The target is a DUF952 domain-containing protein from Deinococcus, and the sequence used here may represent just one domain of it. Its binding site spreads across helices, loops and part of a strand, mixing polar side chains with aromatic and aliphatic ones.

Target sequence: MTHITTPAAWAAAQRAGVYSAPSMEMQGFIHLSAPAQVIGVANFLYAGQSGLLLLVIDPAKLRAELRWEEYEPGSPHFPHLYGPLNLDAVTEVLPFEAGADGRFELPARLRS

The binder was an antibody Fv, made of a heavy (VH) and a light (VL) variable domain.

Starting design: VH: EVQLVQSGAEVKKPGASVKVSCKASGYNFTLKAMHWVRQAPGQGLEWIGGILVTYGIPYYRRKFQGRVTMTADTSTSTVYMELSSLRSEDTAVYYCARSNLRTPKPKFALHYWGQGTLVTVSS VL: DVQVTQSPSSLSASVGDRVTITCRSSQSLYRFDVRITVSWYLHKPGKAPQLLIYDISSRASGVPDRFSGSGSGTDFTLTISSLQPEDFATYYCLQASNQGSTFGQGTKVEIK

The two are predicted to dock like this:
């Protein structure tokens, strides 16, 4: 699993001992993405942003409930984490930058 | 009774910083998030960001990223918003507002509002 | 940021009129796991904003039943079934999503 974030949000999580995002308050869960999904999300939501981080997450280490859910019937399913993200589930923190063309690509470490 | 009491009006020069406080009472301060909203003269409402008080984790509207800092002090039940590198267009009334963090289904809205703090940025 | 646009920007109405205000998202939401909810606020000069409707259609405590909200996806509506003298104010929608919140630009309801 992956999650796009900022250095500021990640630093705040390290001080707090858990990671959370605005969606926890606003929707009741944290948005995650499979590696195959994250680039579409990045190019749609994070266009023009630099200095991002990609959290690599081991789903087997998550303490909160993970659900694969669709927005409406027929839409893509995404992993939703119903609670704070425990930091020991984060196995890597990767720089996540758009290329010169402004498009994000999956880091080589996550390609298979 | 839920109350949000903000610090008094501020006059600042361009380039300065301002720190507005919002003291909360009448509820469990750590179980709710606090948000900041402003209104410049002749303009609409503008959401600046919020802070998840339980975790001390802030999140900001992209426009304010890099200029705004939100913090919470649980010992005094007070949230602070600091805006740096002030410009004349930052002249506004600044409101704090409380939302709910309720399960099983969050119903996000800004239920309670402070009285507002006028920040004036002038030479 | 997810943007929302209110329509109309202003309107003139008489006491007893039915008033309809719309709030529309500028983004296709479900392809990339973006979900919007909307709340509605009343704002009068010199006073703090007041919550009217949350979670698209739920009335806040103490709000008269002449106020109703509806909508889904990208299109949301606030309706005042019979305008009262105290309802002349500016109305705002607030969207909430995984990217945080944004207000619409406001709709000023004036006496005809």
């Amino acid at each position: 699993m992956t999650h796009i974030t900022t250095p500021a949000a990640w630093a705040a999580a390290q001080r707090a001992g858990v990671y959370s995002a605005p969606s926890m308050e606003m929707q009741g869960f944290i948005h995650l993405s499979a590696p195959a999904q994250v680039i579409g999300v990045a190019n749609f939501l994070y266009a023009g942003q630099s200095g991002l981080l990609l959290l690599v997450i081991d789903p087997a280490k998550l303490r909160a409930e993970l659900r694969w859910e669709e927005y409406e019937p027929g839409s893509p399913h995404f992993p939703h984490l119903y609670g704070p993200l425990n930091l020991d589930a984060v196995t890597e923190v990767l720089p996540f930058e758009a290329g010169a063309d402004g498009r994000f690509e999956l880091p080589a470490r996550l390609r298979s | 009774e839920v109350q949000l009491v903000q610090s008094g009006a501020e006059v600042k020069k361009p380039g300065a910083s301002v720190k507005v406080s919002c003291k909360a009472s009448g509820y469990n301060f750590t179980l709710k998030a606090m948000h900041w909203v402003r209104q410049a003269p002749g303009q609409g409402l503008e959401w600046i960001g919020g802070i998840l008080v339980t975790y001390g984790i802030p999140y900001y509207r992209r426009k304010f990223q890099g200029r705004v800092t939100m913090t919470a002090d649980t010992s005094t039940s007070t949230v602070y918003m600091e805006l740096s590198s002030l410009r004349s267009e930052d002249t506004a009334v600044y409101y704090c507002a409380r939302s709910n963090l309720r399960t099983p289904k969050p119903k996000f809205a800004l239920h309670y509002w402070g009285q507002g703090t006028l920040v004036t940025v002038s030479s | 940021d997810v943007q929302v646009t209110q329509s109309p920007s202003s309107l003139s109405a008489s006491v007893g009129d039915r008033v309809t205000i719309t709030c529309r998202s500028s983004q296709s939401l479900y392809r990339f796991d973006v979900r919007i909810t909307v709340s509605w606020y009343l704002h009068k000069p010199g006073k703090a904003p007041q919550l009217l409707i949350y979670d698209i259609s739920s009335r806040a405590s103490g709000v008269p039943d002449r106020f109703s909200g509806s909508g889904s996806g990208t299109d949301f509506t606030l309706t005042i079934s019979s305008l009262q003298p105290e309802d002349f104010a500016t109305y705002y929608c607030l969207q909430a999503s995984n990217q945080g919140s944004t207000f619409g630009q406001g709709t000023k309801v004036e006496i005809k």

Residues are numbered sequentially along each chain, not by an antibody scheme. In the starting model, VH lay mainly against the target stretch from A16 to G28, while VL reached across to target H31, F44, Y71 and their neighbours. Each design below added one mutation to the working design, meaning the best one up to that point. All structures and effects come from computational prediction of the complex, and none was confirmed by experiment.

## Design 1: VL F32->V

VL F32, in CDR-L1, rested against G40, V41 and F44 on a target helix. With valine in its place, predicted affinity fell sharply, and the starting design was kept.

The variant could not be placed reliably on the target, so its contacts are unknown. A glycine leaves a shallow hollow on a helix that a flat ring can cover, and valine was probably too short to do that job.

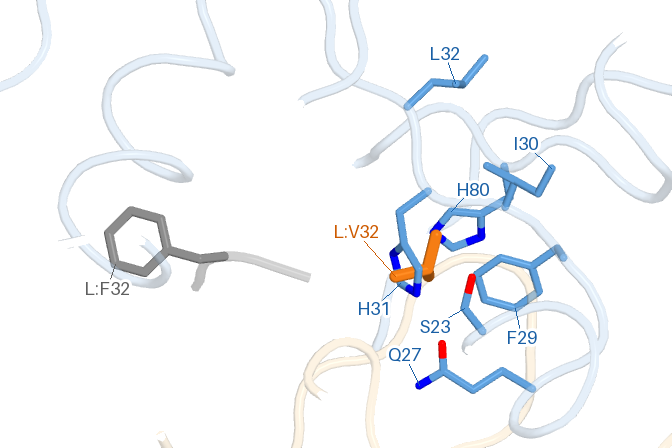
VL F32->V laid onto the earlier design's pose, with the old side chain in gray, the new one in orange and target residues, including Q27, F29, H31 and H80, in blue. Each close-up shows one of several predicted models, with close polar atoms joined by dashes; the description keeps to bonds found in a majority of the models.

## Design 2: VL L29->I

VL L29, also in CDR-L1, had no consistent contact with the target. Exchanging it for its isomer isoleucine made the modelled interaction much weaker, so leucine stayed.

Again no dependable binding pose emerged. Isoleucine branches closer to the backbone than leucine does, and it may have disturbed the internal packing that shapes this loop. A residue can matter without touching the target.

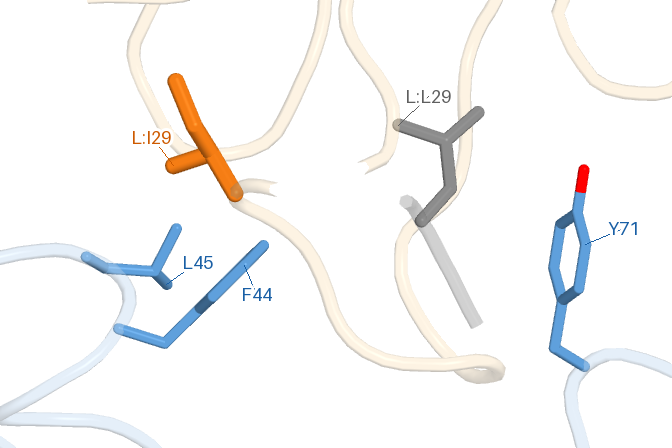
VL L29->I superimposed on the earlier design's pose, with target F44, L45 and Y71.

## Design 3: VH Y55->A

In CDR-H2, the ring of VH Y55 lay against target V18 and P84. Trimming it to alanine left predicted affinity about the same, and the working design kept tyrosine.

The alanine only grazed target A12 and A16. Since a whole aromatic ring could go at no clear cost, its packing on these loop residues probably contributed little.

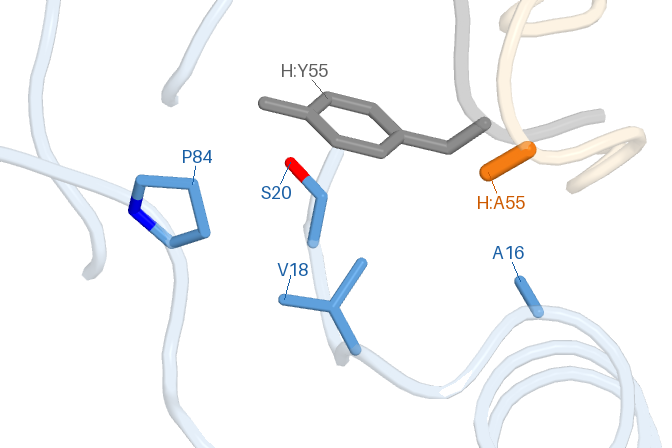
VH Y55->A beside target A16, V18, S20 and P84.

## Design 4: VH F108->V

VH F108, in CDR-H3, pressed against target E25 and M26. The valine variant scored far below the working design and was set aside.

Its placement on the target was too uncertain to read contacts from. An aromatic ring pairs well with methionine and can also cover the nonpolar stem of a glutamate. Valine is hydrophobic too, but it likely lacked the reach and surface this spot needs.

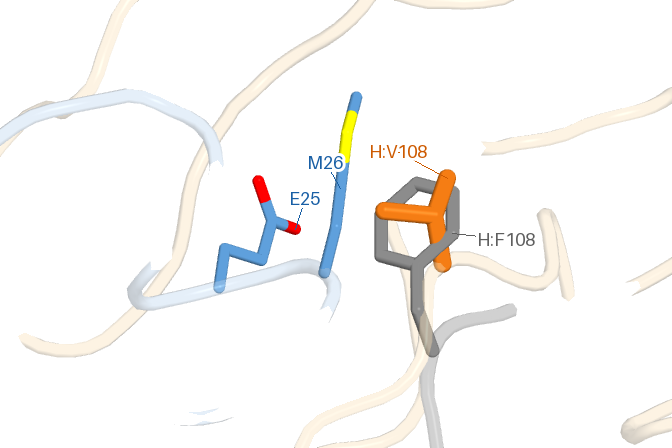
VH F108->V with target E25 and M26.

## Design 5: VH K105->P

VH K105 sat between two prolines in CDR-H3 and made no lasting contact with the target. A proline here was predicted to improve binding, and the mutation joined the working design.

The new residue had no regular target contact either, although VL N98 gained a hydrogen bond to target Q27. Proline restricts the backbone, so it may have stiffened the loop in a useful shape. The contacts at the mutated position do not explain the gain.

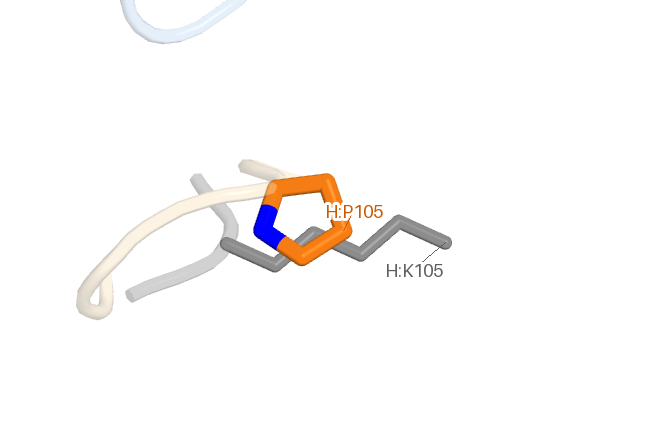
VH K105->P, with no target residue near enough to be drawn.

## Design 6: VH L52->D

VH L52, in CDR-H2, brushed target S20 and E25. When it became aspartate, predicted affinity increased, and this mutation was carried forward along with VH P105.

The aspartate made only faint contact with target S20. Elsewhere, VL Q99 settled against target L45, as it had in the starting model, and VL N98 lost its hydrogen bond to target Q27. A small polar residue may suit these polar surroundings better than a poorly packed leucine, but no new direct interaction accounts for the result.

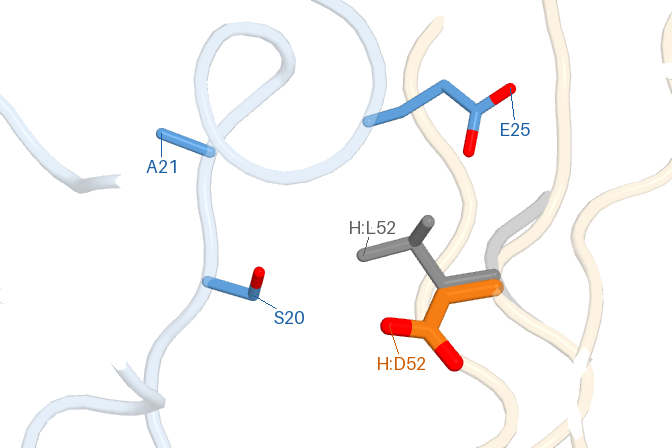
VH L52->D near target S20, A21 and E25.

## Design 7: VH I57->L

In the working design, VH I57 of CDR-H2 leaned on target A16 and V18. The modelled interaction was about as strong with leucine, which was not adopted.

Leucine touched a broader patch, made up of target A12, A16, V18, Y19 and S20. This surface seems to accept either aliphatic shape, and touching more of it brought no evident benefit.

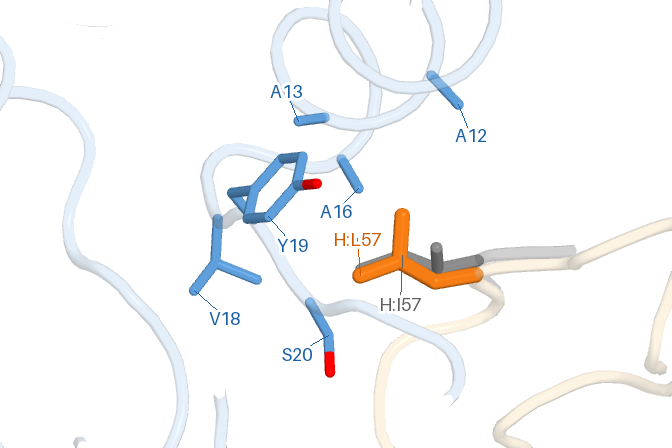
VH I57->L with target A12, A13, A16, V18, Y19 and S20.

## Design 8: VH S99->A

VH S99, at the base of CDR-H3, formed a hydrogen bond with target E25. Alanine removed its hydroxyl group. Predicted affinity held roughly steady, and the working design stayed as it was.

The alanine hardly reached target E25, and VL Q99 lost its contact with target L45. The serine's bond was apparently worth little, perhaps because the glutamate had other partners, such as VH H35.

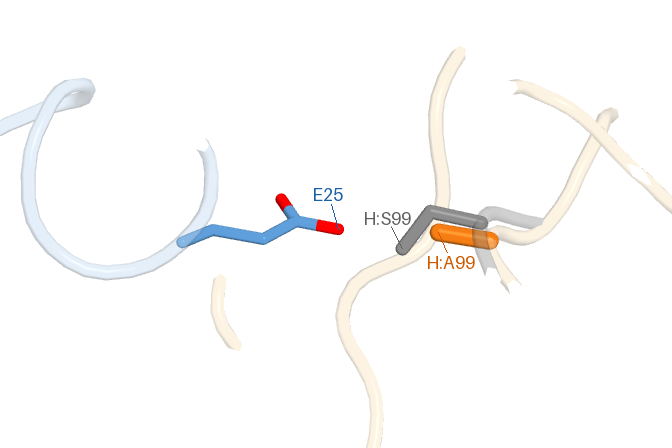
VH S99->A next to target E25.

## Design 9: VL R35->G

VL R35, in CDR-L1, made a backbone hydrogen bond with target Q27 and lay against target Y71. Replacing it with glycine was predicted to impair binding severely, so arginine was retained.

Only a glancing contact with target Q27 remained. The losses also spread, as VL Y30 came away from target Y71 and VL Q99 from target L45. Glycine takes away a long side chain suited to lying along an aromatic ring, and it frees the backbone as well. Both effects could have loosened CDR-L1.

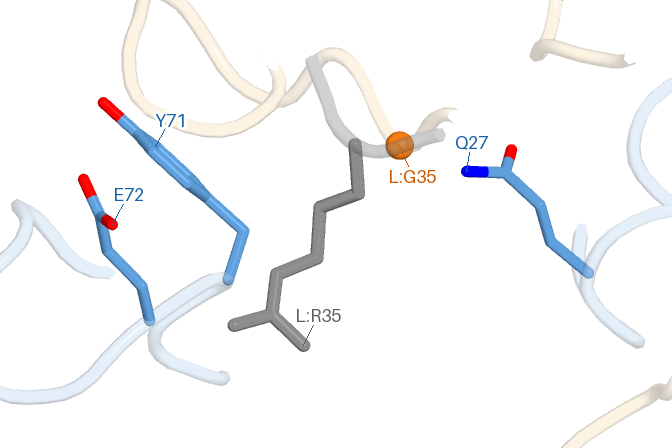
VL R35->G with target Q27, Y71 and E72.

## Design 10: VL N98->P

VL N98, in CDR-L3, sat against target H31. The proline variant scored about level with the working design and was not taken further.

Proline kept that contact, added one with target Q27 and formed a hydrogen bond from its backbone to that of target S23. The loop appears to tolerate the ring, though the new interactions may have been too modest to matter or offset by the loss of the asparagine amide.

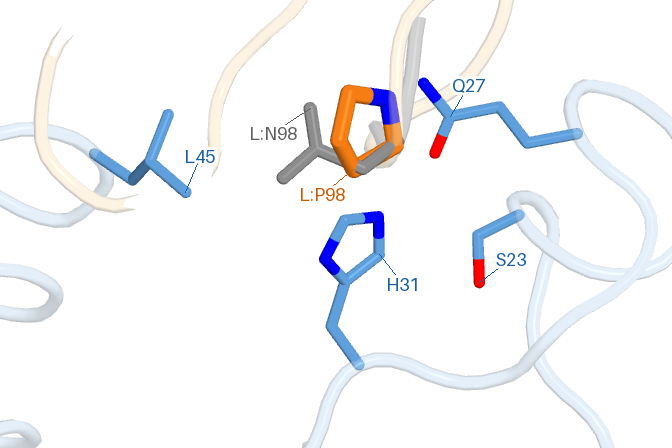
VL N98->P among target S23, Q27, H31 and L45.

## Design 11: VH P58->V

VH P58, in CDR-H2, had only a marginal contact with target A12. Predicted affinity decreased when valine replaced it, and the proline was kept.

Valine made no persistent contact with the target. So light a touch seems unlikely to explain the decrease alone. More plausibly, proline helped set the backbone that presents its neighbours, VH I57 and Y59, to the target.

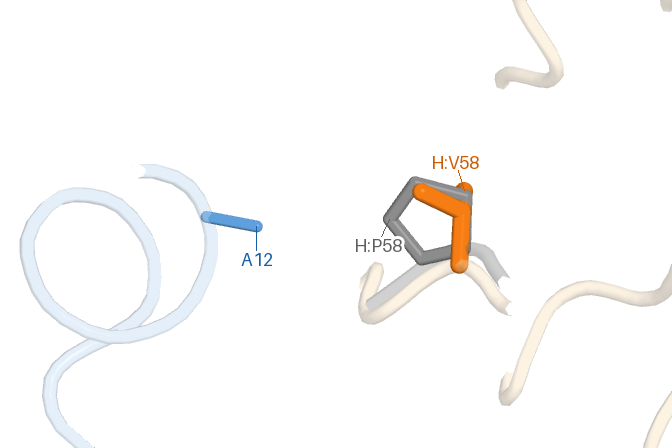
VH P58->V with target A12.

## Design 12: VL R31->L

VL R31 of CDR-L1 had no stable target contact at this stage. Substituting leucine made no appreciable difference to predicted affinity, and arginine remained in the working design.

The leucine reached target P76. Neither this nonpolar contact nor the removal of a positive charge showed up as a net effect, which suggests a more permissive position than its neighbour VL F32.

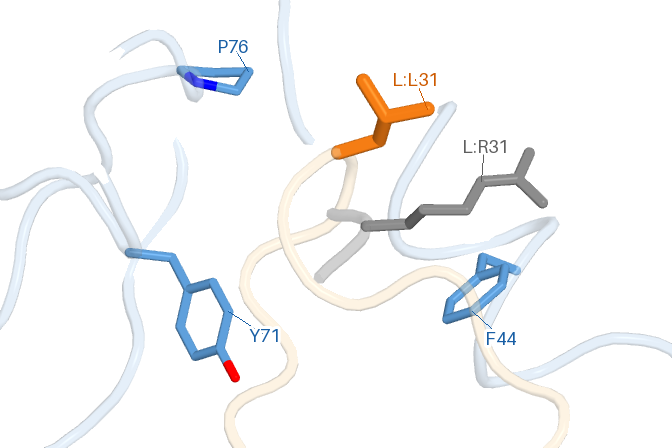
VL R31->L near target F44, Y71 and P76.

## Design 13: VH S99->R

VH S99, the CDR-H3 serine hydrogen-bonded to target E25, was this time changed to arginine. The modelled interaction got stronger, and the mutation entered the working design alongside VH D52 and P105.

The arginine lay against target E25 and formed a salt bridge with it. Nearby, VH P105 came into contact with target Q27 and G28, VH P106 gave up its contact with G28, and VL N98 regained its hydrogen bond to Q27. Alanine had shown that the serine's hydroxyl was dispensable, but that did not mean the position had nothing to offer. A long, positive side chain probably complemented the glutamate as neither small residue could, and the shifted loop contacts may have helped.

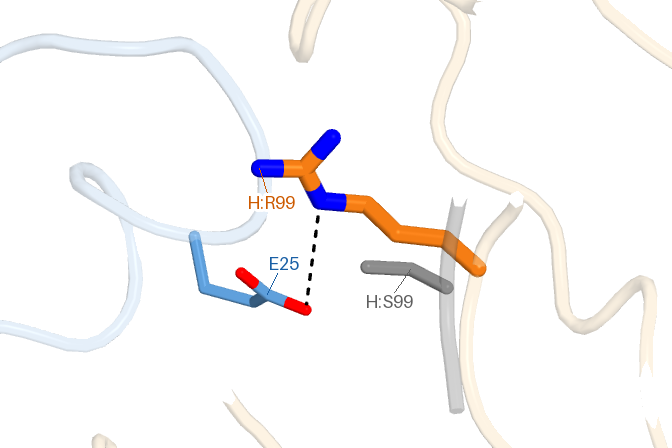
VH S99->R next to target E25.

## Design 14: VL Y30->F

VL Y30, in CDR-L1, rested on target E72. Phenylalanine kept the ring and dropped the hydroxyl. Predicted affinity was essentially unchanged, so tyrosine stayed.

The new ring only skimmed target Y71 and E72. At target F44, VL Q27 gained a contact while VL R31 lost the one it had by then acquired. The hydroxyl seems to have added little, or these small shifts balanced out.

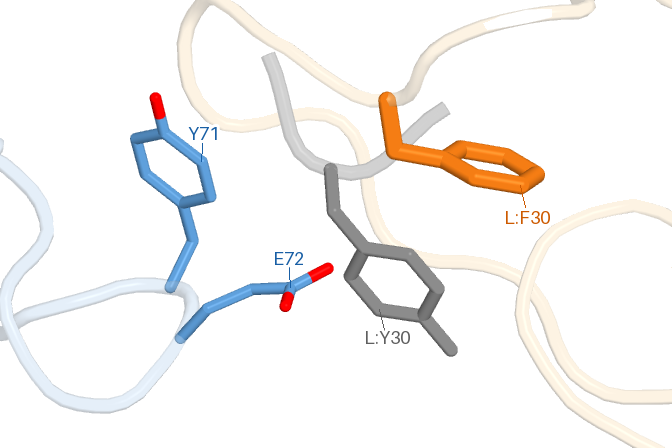
VL Y30->F with target Y71 and E72.

## Design 15: VH H35->Y

VH H35, in CDR-H1, both nestled against target E25 and hydrogen-bonded to it. With tyrosine there, predicted affinity fell, and histidine was kept.

Tyrosine still made a hydrogen bond to target E25, but the close packing was gone, and VH F108 also lost its contact with that residue. The longer side chain likely crowded the arrangement around the glutamate, so preserving the bond did not preserve the fit.

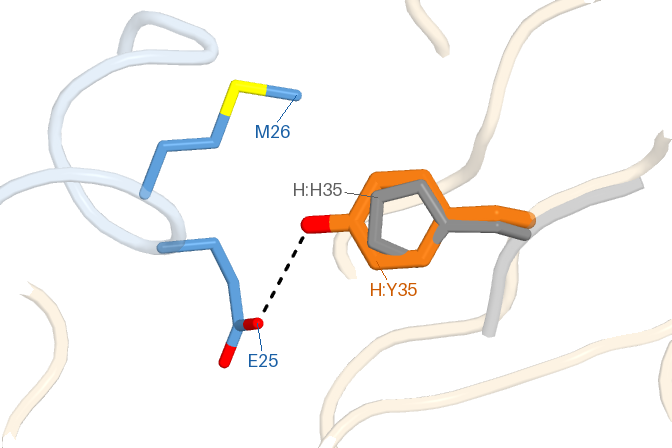
VH H35->Y beside target E25 and M26.

## The final design

The best design overall was design 13, which carried VH L52->D, S99->R and K105->P with VL unchanged. It scored far above the starting design, and its interface was predicted with confidence.

Final design: VH: EVQLVQSGAEVKKPGASVKVSCKASGYNFTLKAMHWVRQAPGQGLEWIGGIDVTYGIPYYRRKFQGRVTMTADTSTSTVYMELSSLRSEDTAVYYCARRNLRTPPPKFALHYWGQGTLVTVSS VL: DVQVTQSPSSLSASVGDRVTITCRSSQSLYRFDVRITVSWYLHKPGKAPQLLIYDISSRASGVPDRFSGSGSGTDFTLTISSLQPEDFATYYCLQASNQGSTFGQGTKVEIK

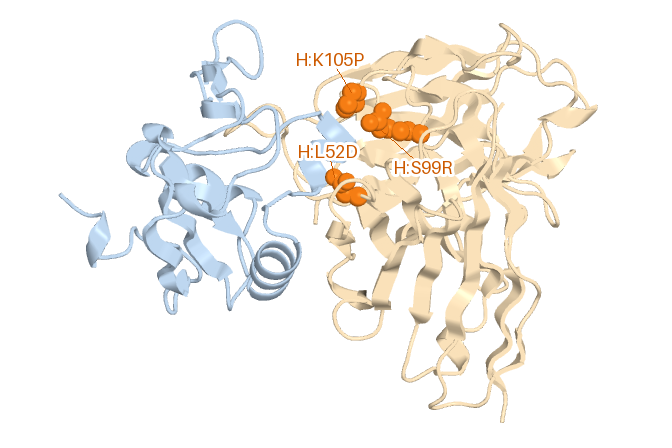
The whole final complex, with the target in pale blue, the binder in pale orange and the side chains that differ from the start as orange spheres.

## What this target wants from a binder

The predictions favor a close, complementary fit around target E25 and M26. That means a long, positive arginine at VH 99 for the salt bridge, a compact hydrogen-bonding histidine at VH 35, and a broad aromatic ring at VH 108.

They also favor an intact CDR-L1, with phenylalanine at VL 32 covering target G40, V41 and F44, and arginine at VL 35 engaging target Q27 and Y71. VL D33 hydrogen-bonded to target H31 and H80 in both the starting and final models, though its importance was never tested. Behind the main contacts, the preferred residues were leucine at VL 29 and proline at VH 58 and 105, probably for loop shape, along with aspartate over leucine at VH 52.

VH 55 and 57 and VL 30, 31 and 98 each tolerated the one substitution tried, and extra contacts there did not raise predicted affinity. The changes to avoid, by these predictions, are shrinking VL F32, VL R35 or VH F108, enlarging VH H35, and assuming that a loop residue is free to change because it has little contact with the target.